# Minibinder edits against a DUF559 domain-containing protein

The target is a DUF559 domain-containing protein from Gammaproteobacteria.

Target sequence: MSKLEATLELHIRCMKLPKPETEYKFHPSRCWRFDFAWPDRKLAVEVDGGGWSNGRHTRGAGFAEDMRKYNAALIMGWRVYRCDAKLIKSGQAVDEVGELLRD

Starting binder sequence: DMNSDFVKVLSEISKDKKNFKKMDKIIDKIPSKDSRKKIKKRLKRVEKEKTLEAAILLFKQYQKLSEEDQKVFRRGILKLHVEIQ

Co-folded model of the target and the binder:
């Protein structure tokens, strides 16, 4: 679990939101995982963190694989919230996740 | 119970005397003057008494604020907590 993921998990506990599953396998045949998931709510969170500035942007395969992953999640009925360091550290990410959990 | 991780966060920040000035700056950003006054009163009690009970009373006062005022205080406190890690 990355430092950003650990920070968001702490914020989720601070706000007494339901405890998520971590590293959740959502697809029956692909090795796709969500950083956080509430399967009973079909809500997931993806932390788009520090690795973004390295090889992923310079290699189209990573971008294309993410696109297929998120489209598959959408087809399966998932709501996927994406957040970066700024959204997490400011407290905005946990507030918005809380809104999504309240519907 | 009042076993919020937010109370623990407030307690952790309150352990270092220099963080009270930073928390005071966070309070100054709260839109409502009445809310700023009430929260500052509770923060001064935490600083003076240095007890879990005082931190819980601060949390209870925070819970009474409007959603808008709560959001400002909460975001500032969570950000400060990240900074001191």
């Amino acid at each position: 679990m990355s430092k950003l993921e650990a920070t968001l998990e702490l914020h989720i506990r601070c706000m007494k939101l339901p405890k998520p599953e971590t590293e959740y396998k959502f697809h029956p045949s692909r090795c796709w995982r969500f950083d956080f998931a509430w399967p009973d709510r079909k809500l997931a969170v993806e932390v788009d963190g520090g690795g973004w500035s390295n090889g992923r942007h310079t290699r189209g395969a990573g971008f294309a694989e993410d696109m297929r992953k998120y489209n598959a999640a959408l087809i399966m009925g998932w709501r996927v919230y994406r957040c970066d360091a700024k959204l997490i550290k400011s407290g905005q990410a946990v507030d918005e996740v809380g809104e999504l959990l309240r519907d | 119970d009042m076993n919020s991780d937010f109370v623990k966060v407030l307690s952790e920040i309150s352990k270092d005397k220099k963080n009270f000035k930073k928390m005071d700056k966070i309070i100054d950003k709260i839109p409502s003057k009445d809310s700023r006054k009430k929260i500052k009163k509770r923060l001064k009690r935490v600083e003076k008494e240095k007890t879990l009970e005082a931190a819980i009373l601060l949390f209870k006062q925070y819970q009474k604020l409007s959603e808008e005022d709560q959001k400002v205080f909460r975001r500032g406190i969570l950000k400060l907590h990240v900074e001191i890690q």

All structures and binding outcomes here are computed, with no affinity measurements behind them.

## R74K

True or false: R74K makes the starting design, the first baseline, a weaker binder. True, it is predicted to become far weaker.

In helix 5 of the binder, R74 rests against target M15 and forms a salt bridge with target D95. Lysine keeps the positive charge, yet the mutant has no reliable binding pose. Arginine's longer reach or its flat guanidinium group may therefore matter as well.

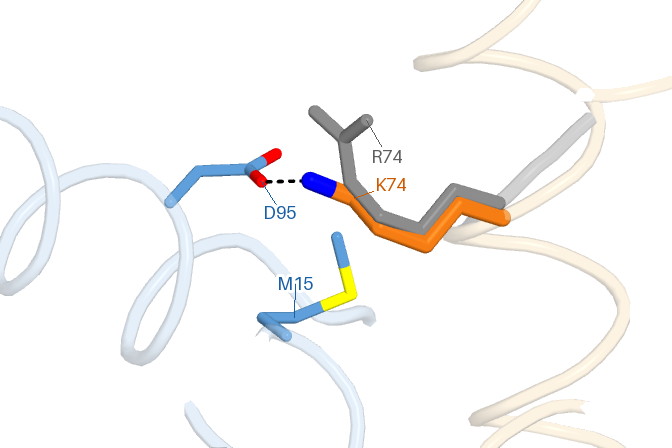
R74K beside target M15 and D95, with the old side chain in gray, the new one in orange and target residues in blue. The close-ups each come from a single predicted structure, whose polar contacts are dashed; the description keeps to bonds found in a majority of the models.

## D5Q

Which binds the target more strongly, D5Q or the baseline? The baseline does, by a large predicted margin.

Binder D5, in helix 1, lies against target R13 and C14 and pairs its negative charge with R13. With glutamine, the binder cannot be placed with confidence. A neutral amide can form hydrogen bonds but no salt bridge, which probably accounts for the loss.

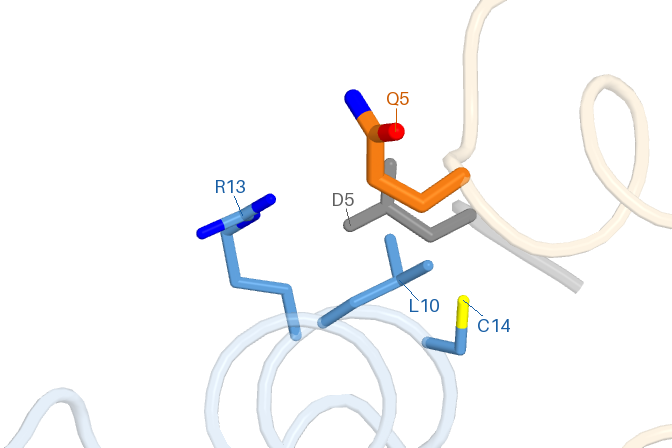
D5Q with target L10, R13 and C14.

## H81D

Could H81D weaken the interaction with the target? Yes, it is expected to weaken it.

H81, in binder helix 5, only grazes target L10, and the mutant's position on the target is uncertain. A carboxylate may be unwelcome beside a nonpolar leucine, though so light a contact is a thin explanation.

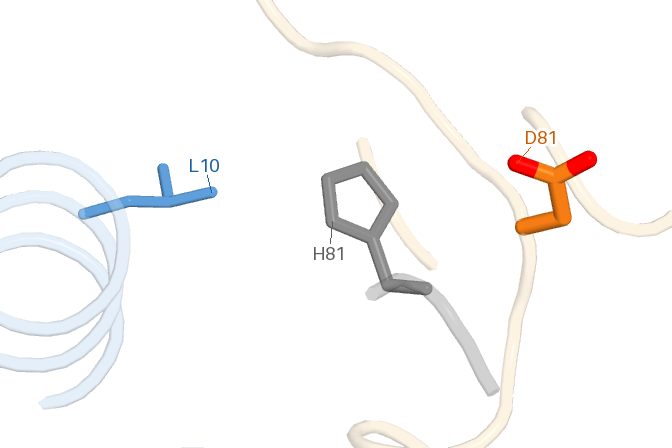
H81D near target L10, with the mutant laid onto the baseline's pose.

## K71A

Is binding better after K71A, or not? It is not; predicted binding is far worse.

Binder K71, in helix 5, brushes target D95 and E99, and the alanine mutant lacks a dependable pose. Both target residues are acidic, so lysine may supply an electrostatic attraction that needs little direct contact.

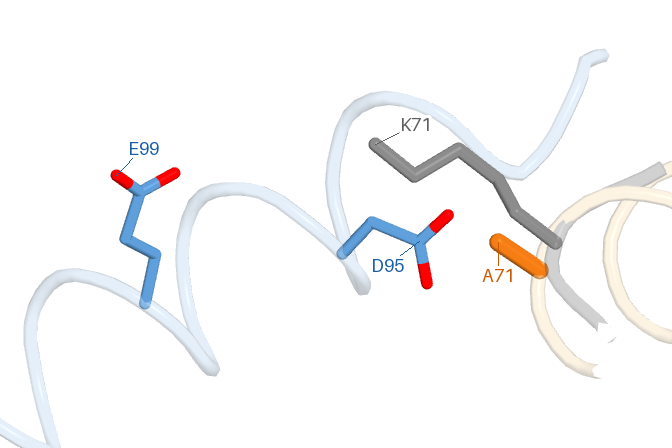
K71A with target D95 and E99.

## R74N

Does R74N leave the binder's affinity intact? No, computed affinity drops sharply.

Asparagine is short and neutral, poorly equipped to replace either the arginine's packing against target M15 or its salt bridge with target D95. No convincing complex emerges, plausibly because reach and charge disappear together.

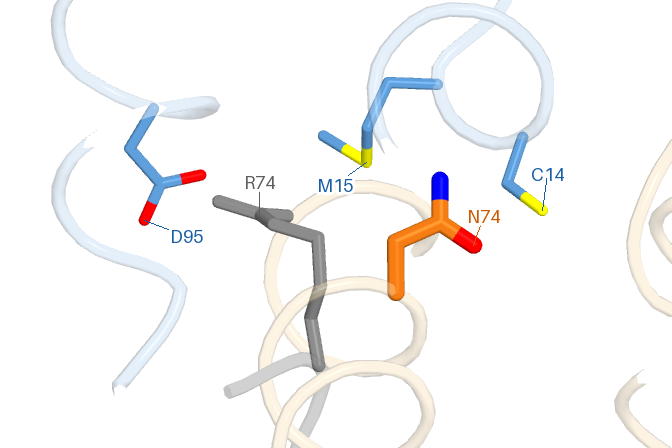
R74N with target C14, M15 and D95.

## R75Y

True or false: R75Y weakens binding to the target. True, the mutant is modelled as much weaker.

From binder helix 5, R75 lies over target G91 and Q92 and joins its neighbor R74 in salt bridging to target D95. Tyrosine leaves the binding mode unresolved. Its ring cannot replace the charge and may be too rigid to follow this surface.

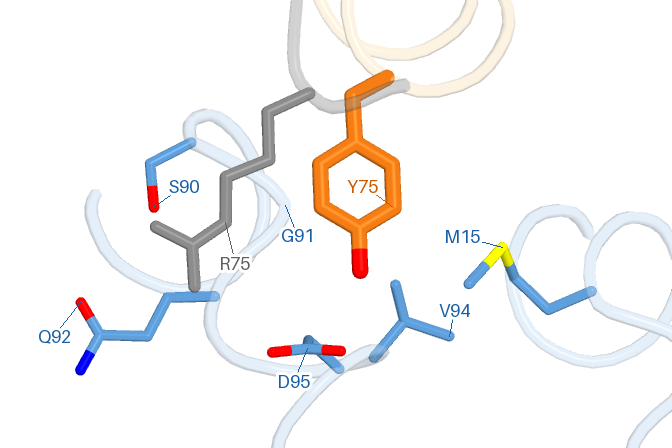
R75Y with target M15, S90, G91, Q92, V94 and D95.

## F59Y

Rank F59Y against the baseline: which binds more strongly? The mutant is predicted to be far stronger, and it becomes the baseline.

F59, in binder helix 4, has no consistent contact with the target, whereas Y59 just reaches K16 in a target loop. Binder D1 also gains a salt bridge with K16. The added hydroxyl may suit this polar edge of the site, although these modest changes do not fully explain so large a gain.

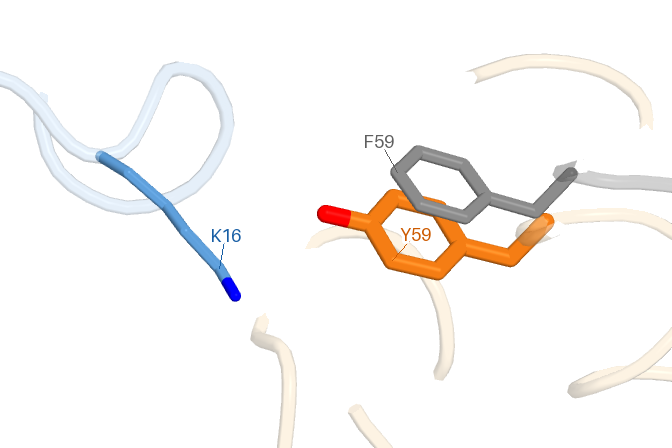
F59Y with target K16.

## F6V

Could F6V loosen the binder's hold on the target? Yes, a large loss of affinity is predicted.

Binder F6 sits beside D5 in helix 1 and presses against target C14. With valine, no trustworthy pose is found. Valine is still nonpolar, but it is probably too short to fill the ring's space, and its branching near the backbone is less favorable in a helix.

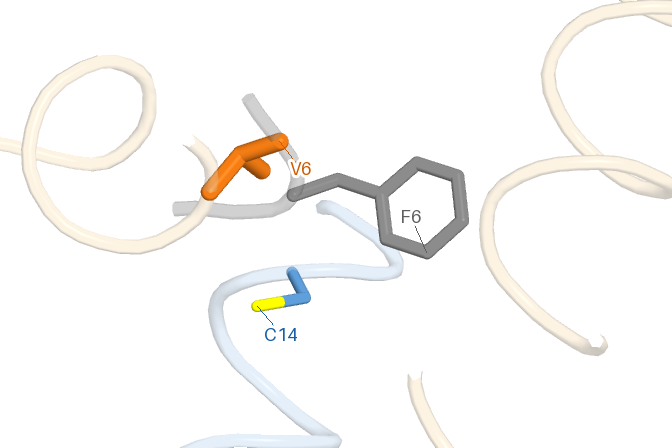
F6V with target C14.

## L78N

Does binding improve after L78N, or not? No, it is computed to be far worse.

L78, in binder helix 5, nestles against H11 on a target helix, and in the starting design against target C14 too. The asparagine mutant has no well-defined placement. Burying an amide without good hydrogen-bond partners is costly, which may be the difficulty here.

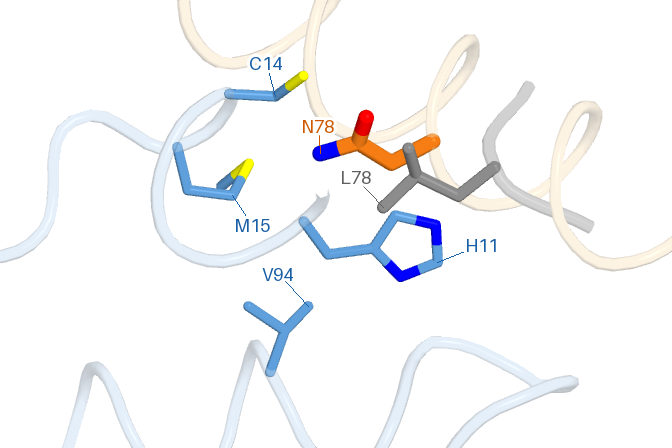
L78N with target H11, C14, M15 and V94.

## I56Y

Does I56Y leave affinity where it is? No, predicted affinity increases, and the baseline now carries both F59Y and I56Y.

Neither isoleucine nor tyrosine at this position in binder helix 4 keeps up a contact with the target, and the salt bridge between binder D1 and target K16 is lost. The contacts do not explain the gain. An indirect effect on the arrangement of the binder's helices is one possibility.

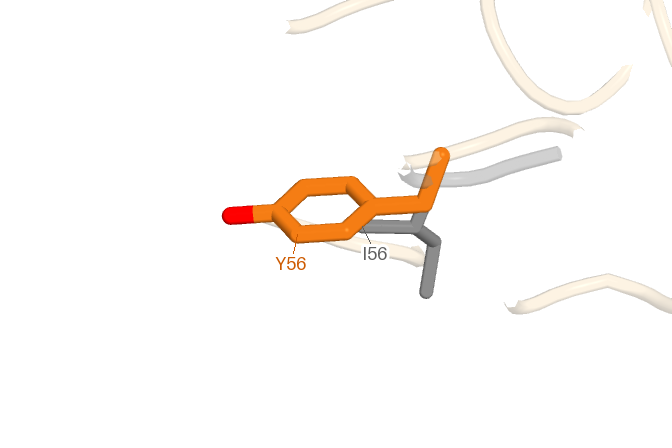
I56Y, with no target residue close enough to be drawn.

## H81W

True or false: H81W makes the design a weaker binder. True, its expected affinity falls a long way.

Binder H81 still only skims target L10, and with tryptophan the complex becomes uncertain. The larger ring may not fit. Since the small, charged aspartate also does poorly, size alone is unlikely to explain the preference for histidine.

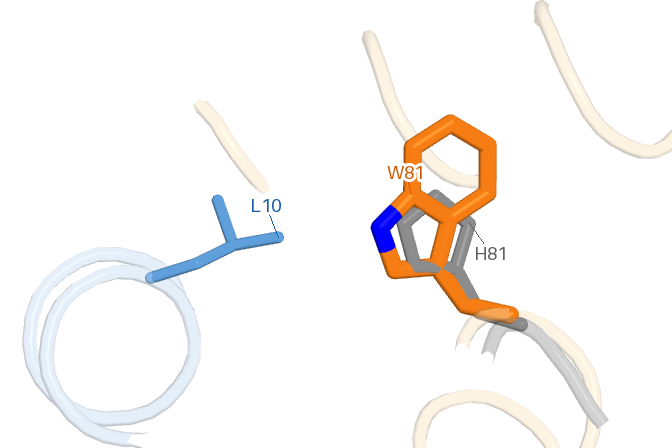
H81W with target L10.

## L78V

Between L78V and the baseline, which binds more strongly? The prediction heavily favors the baseline.

Binder L78 leans on target H11, while the valine mutant fails to settle into a clear pose. Valine keeps the nonpolar character but is shorter and branches earlier. Together with L78N, this suggests that the position needs suitable reach and shape as well as hydrophobicity.

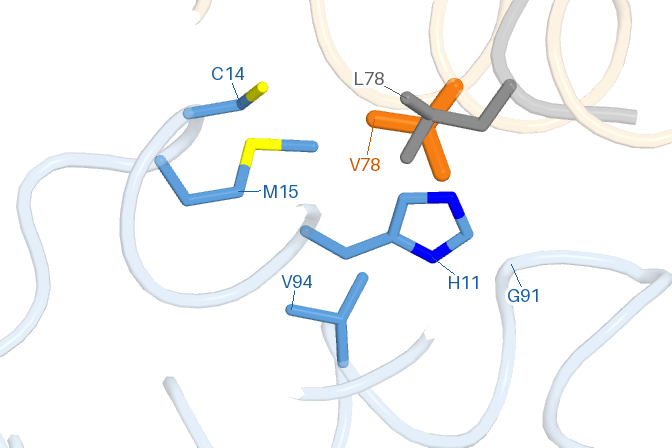
L78V with target H11, C14, M15, G91 and V94.

## R74T

Could R74T weaken the interaction? Yes, the modelled interaction is much weaker.

Binder T74 touches target C14 and M15, but the arginine's salt bridge to target D95 is gone and the binder shifts. Binder K71 moves from target D95 to M15 and comes near the like charge of target R102. Binder D5 loses its packing with target C14, as does binder R75 with target G91.

A new hydrogen bond from binder Q70 to target K16 apparently cannot compensate. The rearrangement suggests that R74 helps hold the whole interface in register.

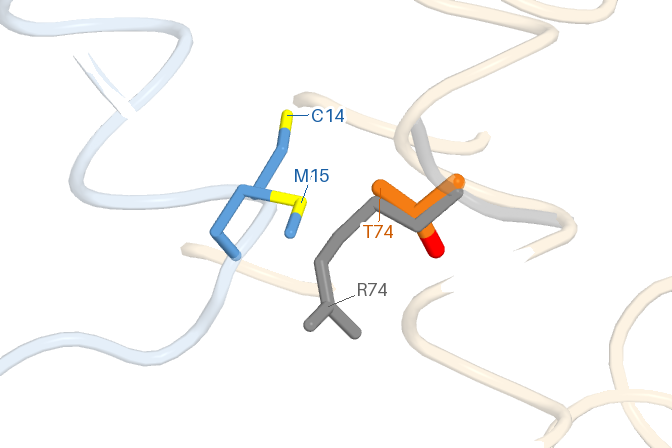
R74T with target C14 and M15, with the old binder laid onto the new pose.

## R75K

Is binding better after R75K? No, it is predicted to be much worse.

In this baseline, binder R75 lies against target G91, Q92 and D95, forming a salt bridge with the last. Lysine preserves the charge but yields no secure pose. As at position 74, a positive charge alone seems insufficient to reproduce what arginine does.

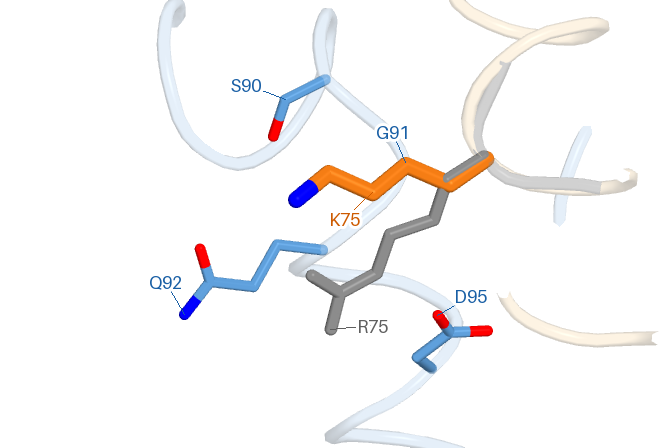
R75K with target S90, G91, Q92 and D95, with the mutant laid onto the baseline's pose.

## R74N on the current baseline

Does R74N leave affinity intact in this background? No, predicted affinity again drops steeply.

Binder R74 still meets target M15 and pairs with target D95, and asparagine again leaves the pose in doubt. The two tyrosines introduced in helix 4 do not appear to make the arginine dispensable.

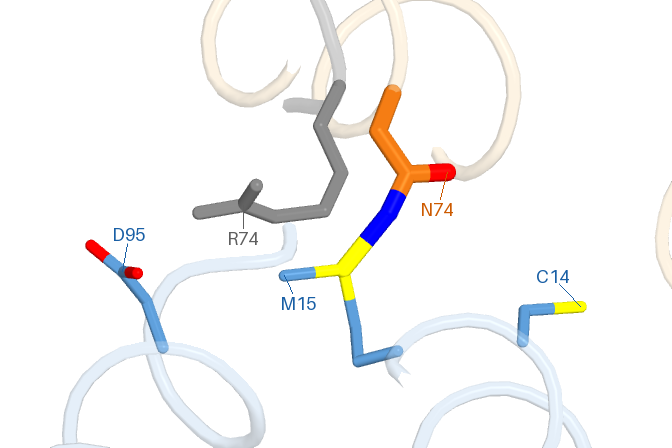
R74N beside target C14, M15 and D95.

## L78F

True or false: L78F weakens binding. False, the mutant is predicted to bind more strongly, so L78F joins F59Y and I56Y in the baseline.

Where binder L78 rests on target H11, F78 spans target H11, C14 and V94. Binder V9 also comes to lie against target L10. The broad aromatic ring probably fills the space between these helical target residues more completely and buries more nonpolar surface.

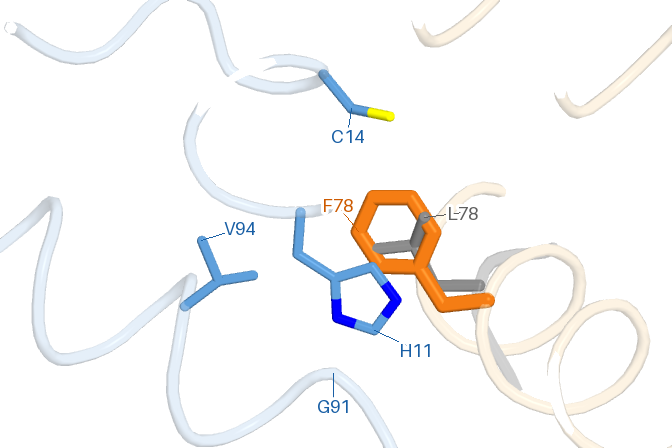
L78F with target H11, C14, G91 and V94.

## F78I

Rank F78I against the baseline: which is the stronger binder? The baseline is, by a wide computed margin.

The edit removes the ring that meets target H11, C14 and V94, and no credible pose remains. Isoleucine has the same composition as the workable leucine but, like valine, branches at the first side-chain carbon. Shape therefore seems to matter alongside size.

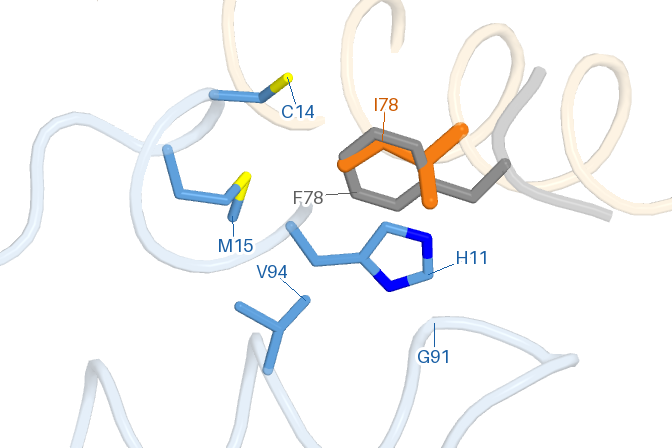
F78I with target H11, C14, M15, G91 and V94.

## R75S

Could R75S weaken the interaction with the target? That is unlikely; predicted binding stays about the same, and the baseline keeps R75.

Serine gives up the arginine's packing against target G91 and Q92 and its salt bridge with target D95, and instead hydrogen bonds to the backbone of target S90. Binder K79 gains a contact with S90, while binder F78 trades target V94 for G91. These contacts may offset the losses. A small polar residue may allow an arrangement that lysine and tyrosine cannot, although those edits belong to baselines without F78.

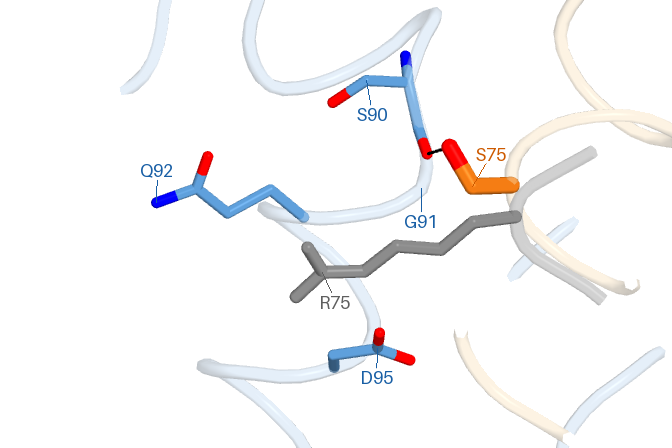
R75S with target S90, G91, Q92 and D95.

## What the target wants from a binder

The best design overall carries I56Y, F59Y and L78F. It has a confidently modelled interface and is predicted to bind far better than the start.

Its sequence: DMNSDFVKVLSEISKDKKNFKKMDKIIDKIPSKDSRKKIKKRLKRVEKEKTLEAAYLLYKQYQKLSEEDQKVFRRGIFKLHVEIQ

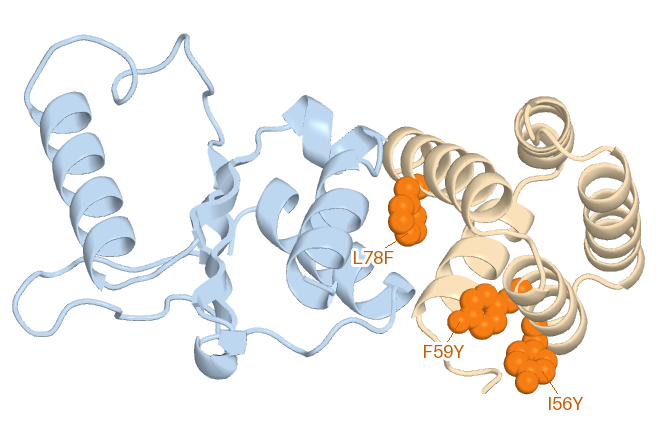
The whole final complex, with the target in pale blue, the binder in pale orange and the side chains that differ from the start as orange spheres.

The predictions favor an interface carried by binder helices 1 and 5, with nonpolar packing flanked by complementary charges. In helix 1, they favor an acidic D5 opposite target R13 and an aromatic F6 against target C14. In helix 5, they favor phenylalanine at 78 to cover target H11, C14 and V94, arginine at 74 to engage target M15 and D95, and lysine at 71 near D95. Binder V9 and V82 add packing against target L10 and K89, respectively, though no edit tests them.

Binder position 75 does well with arginine paired to target D95 and, at least alongside F78, about equally well with serine bonded to the backbone of target S90. Histidine is the best of the residues tried at 81. Tyrosines at 56 and 59 each improve predicted binding despite little or no direct contact.

The predictions disfavor removing the charge at binder positions 5 and 71, shrinking F6, and replacing R74, even with lysine. They also argue against lysine or tyrosine at 75, asparagine, valine or isoleucine at 78, and aspartate or tryptophan at 81.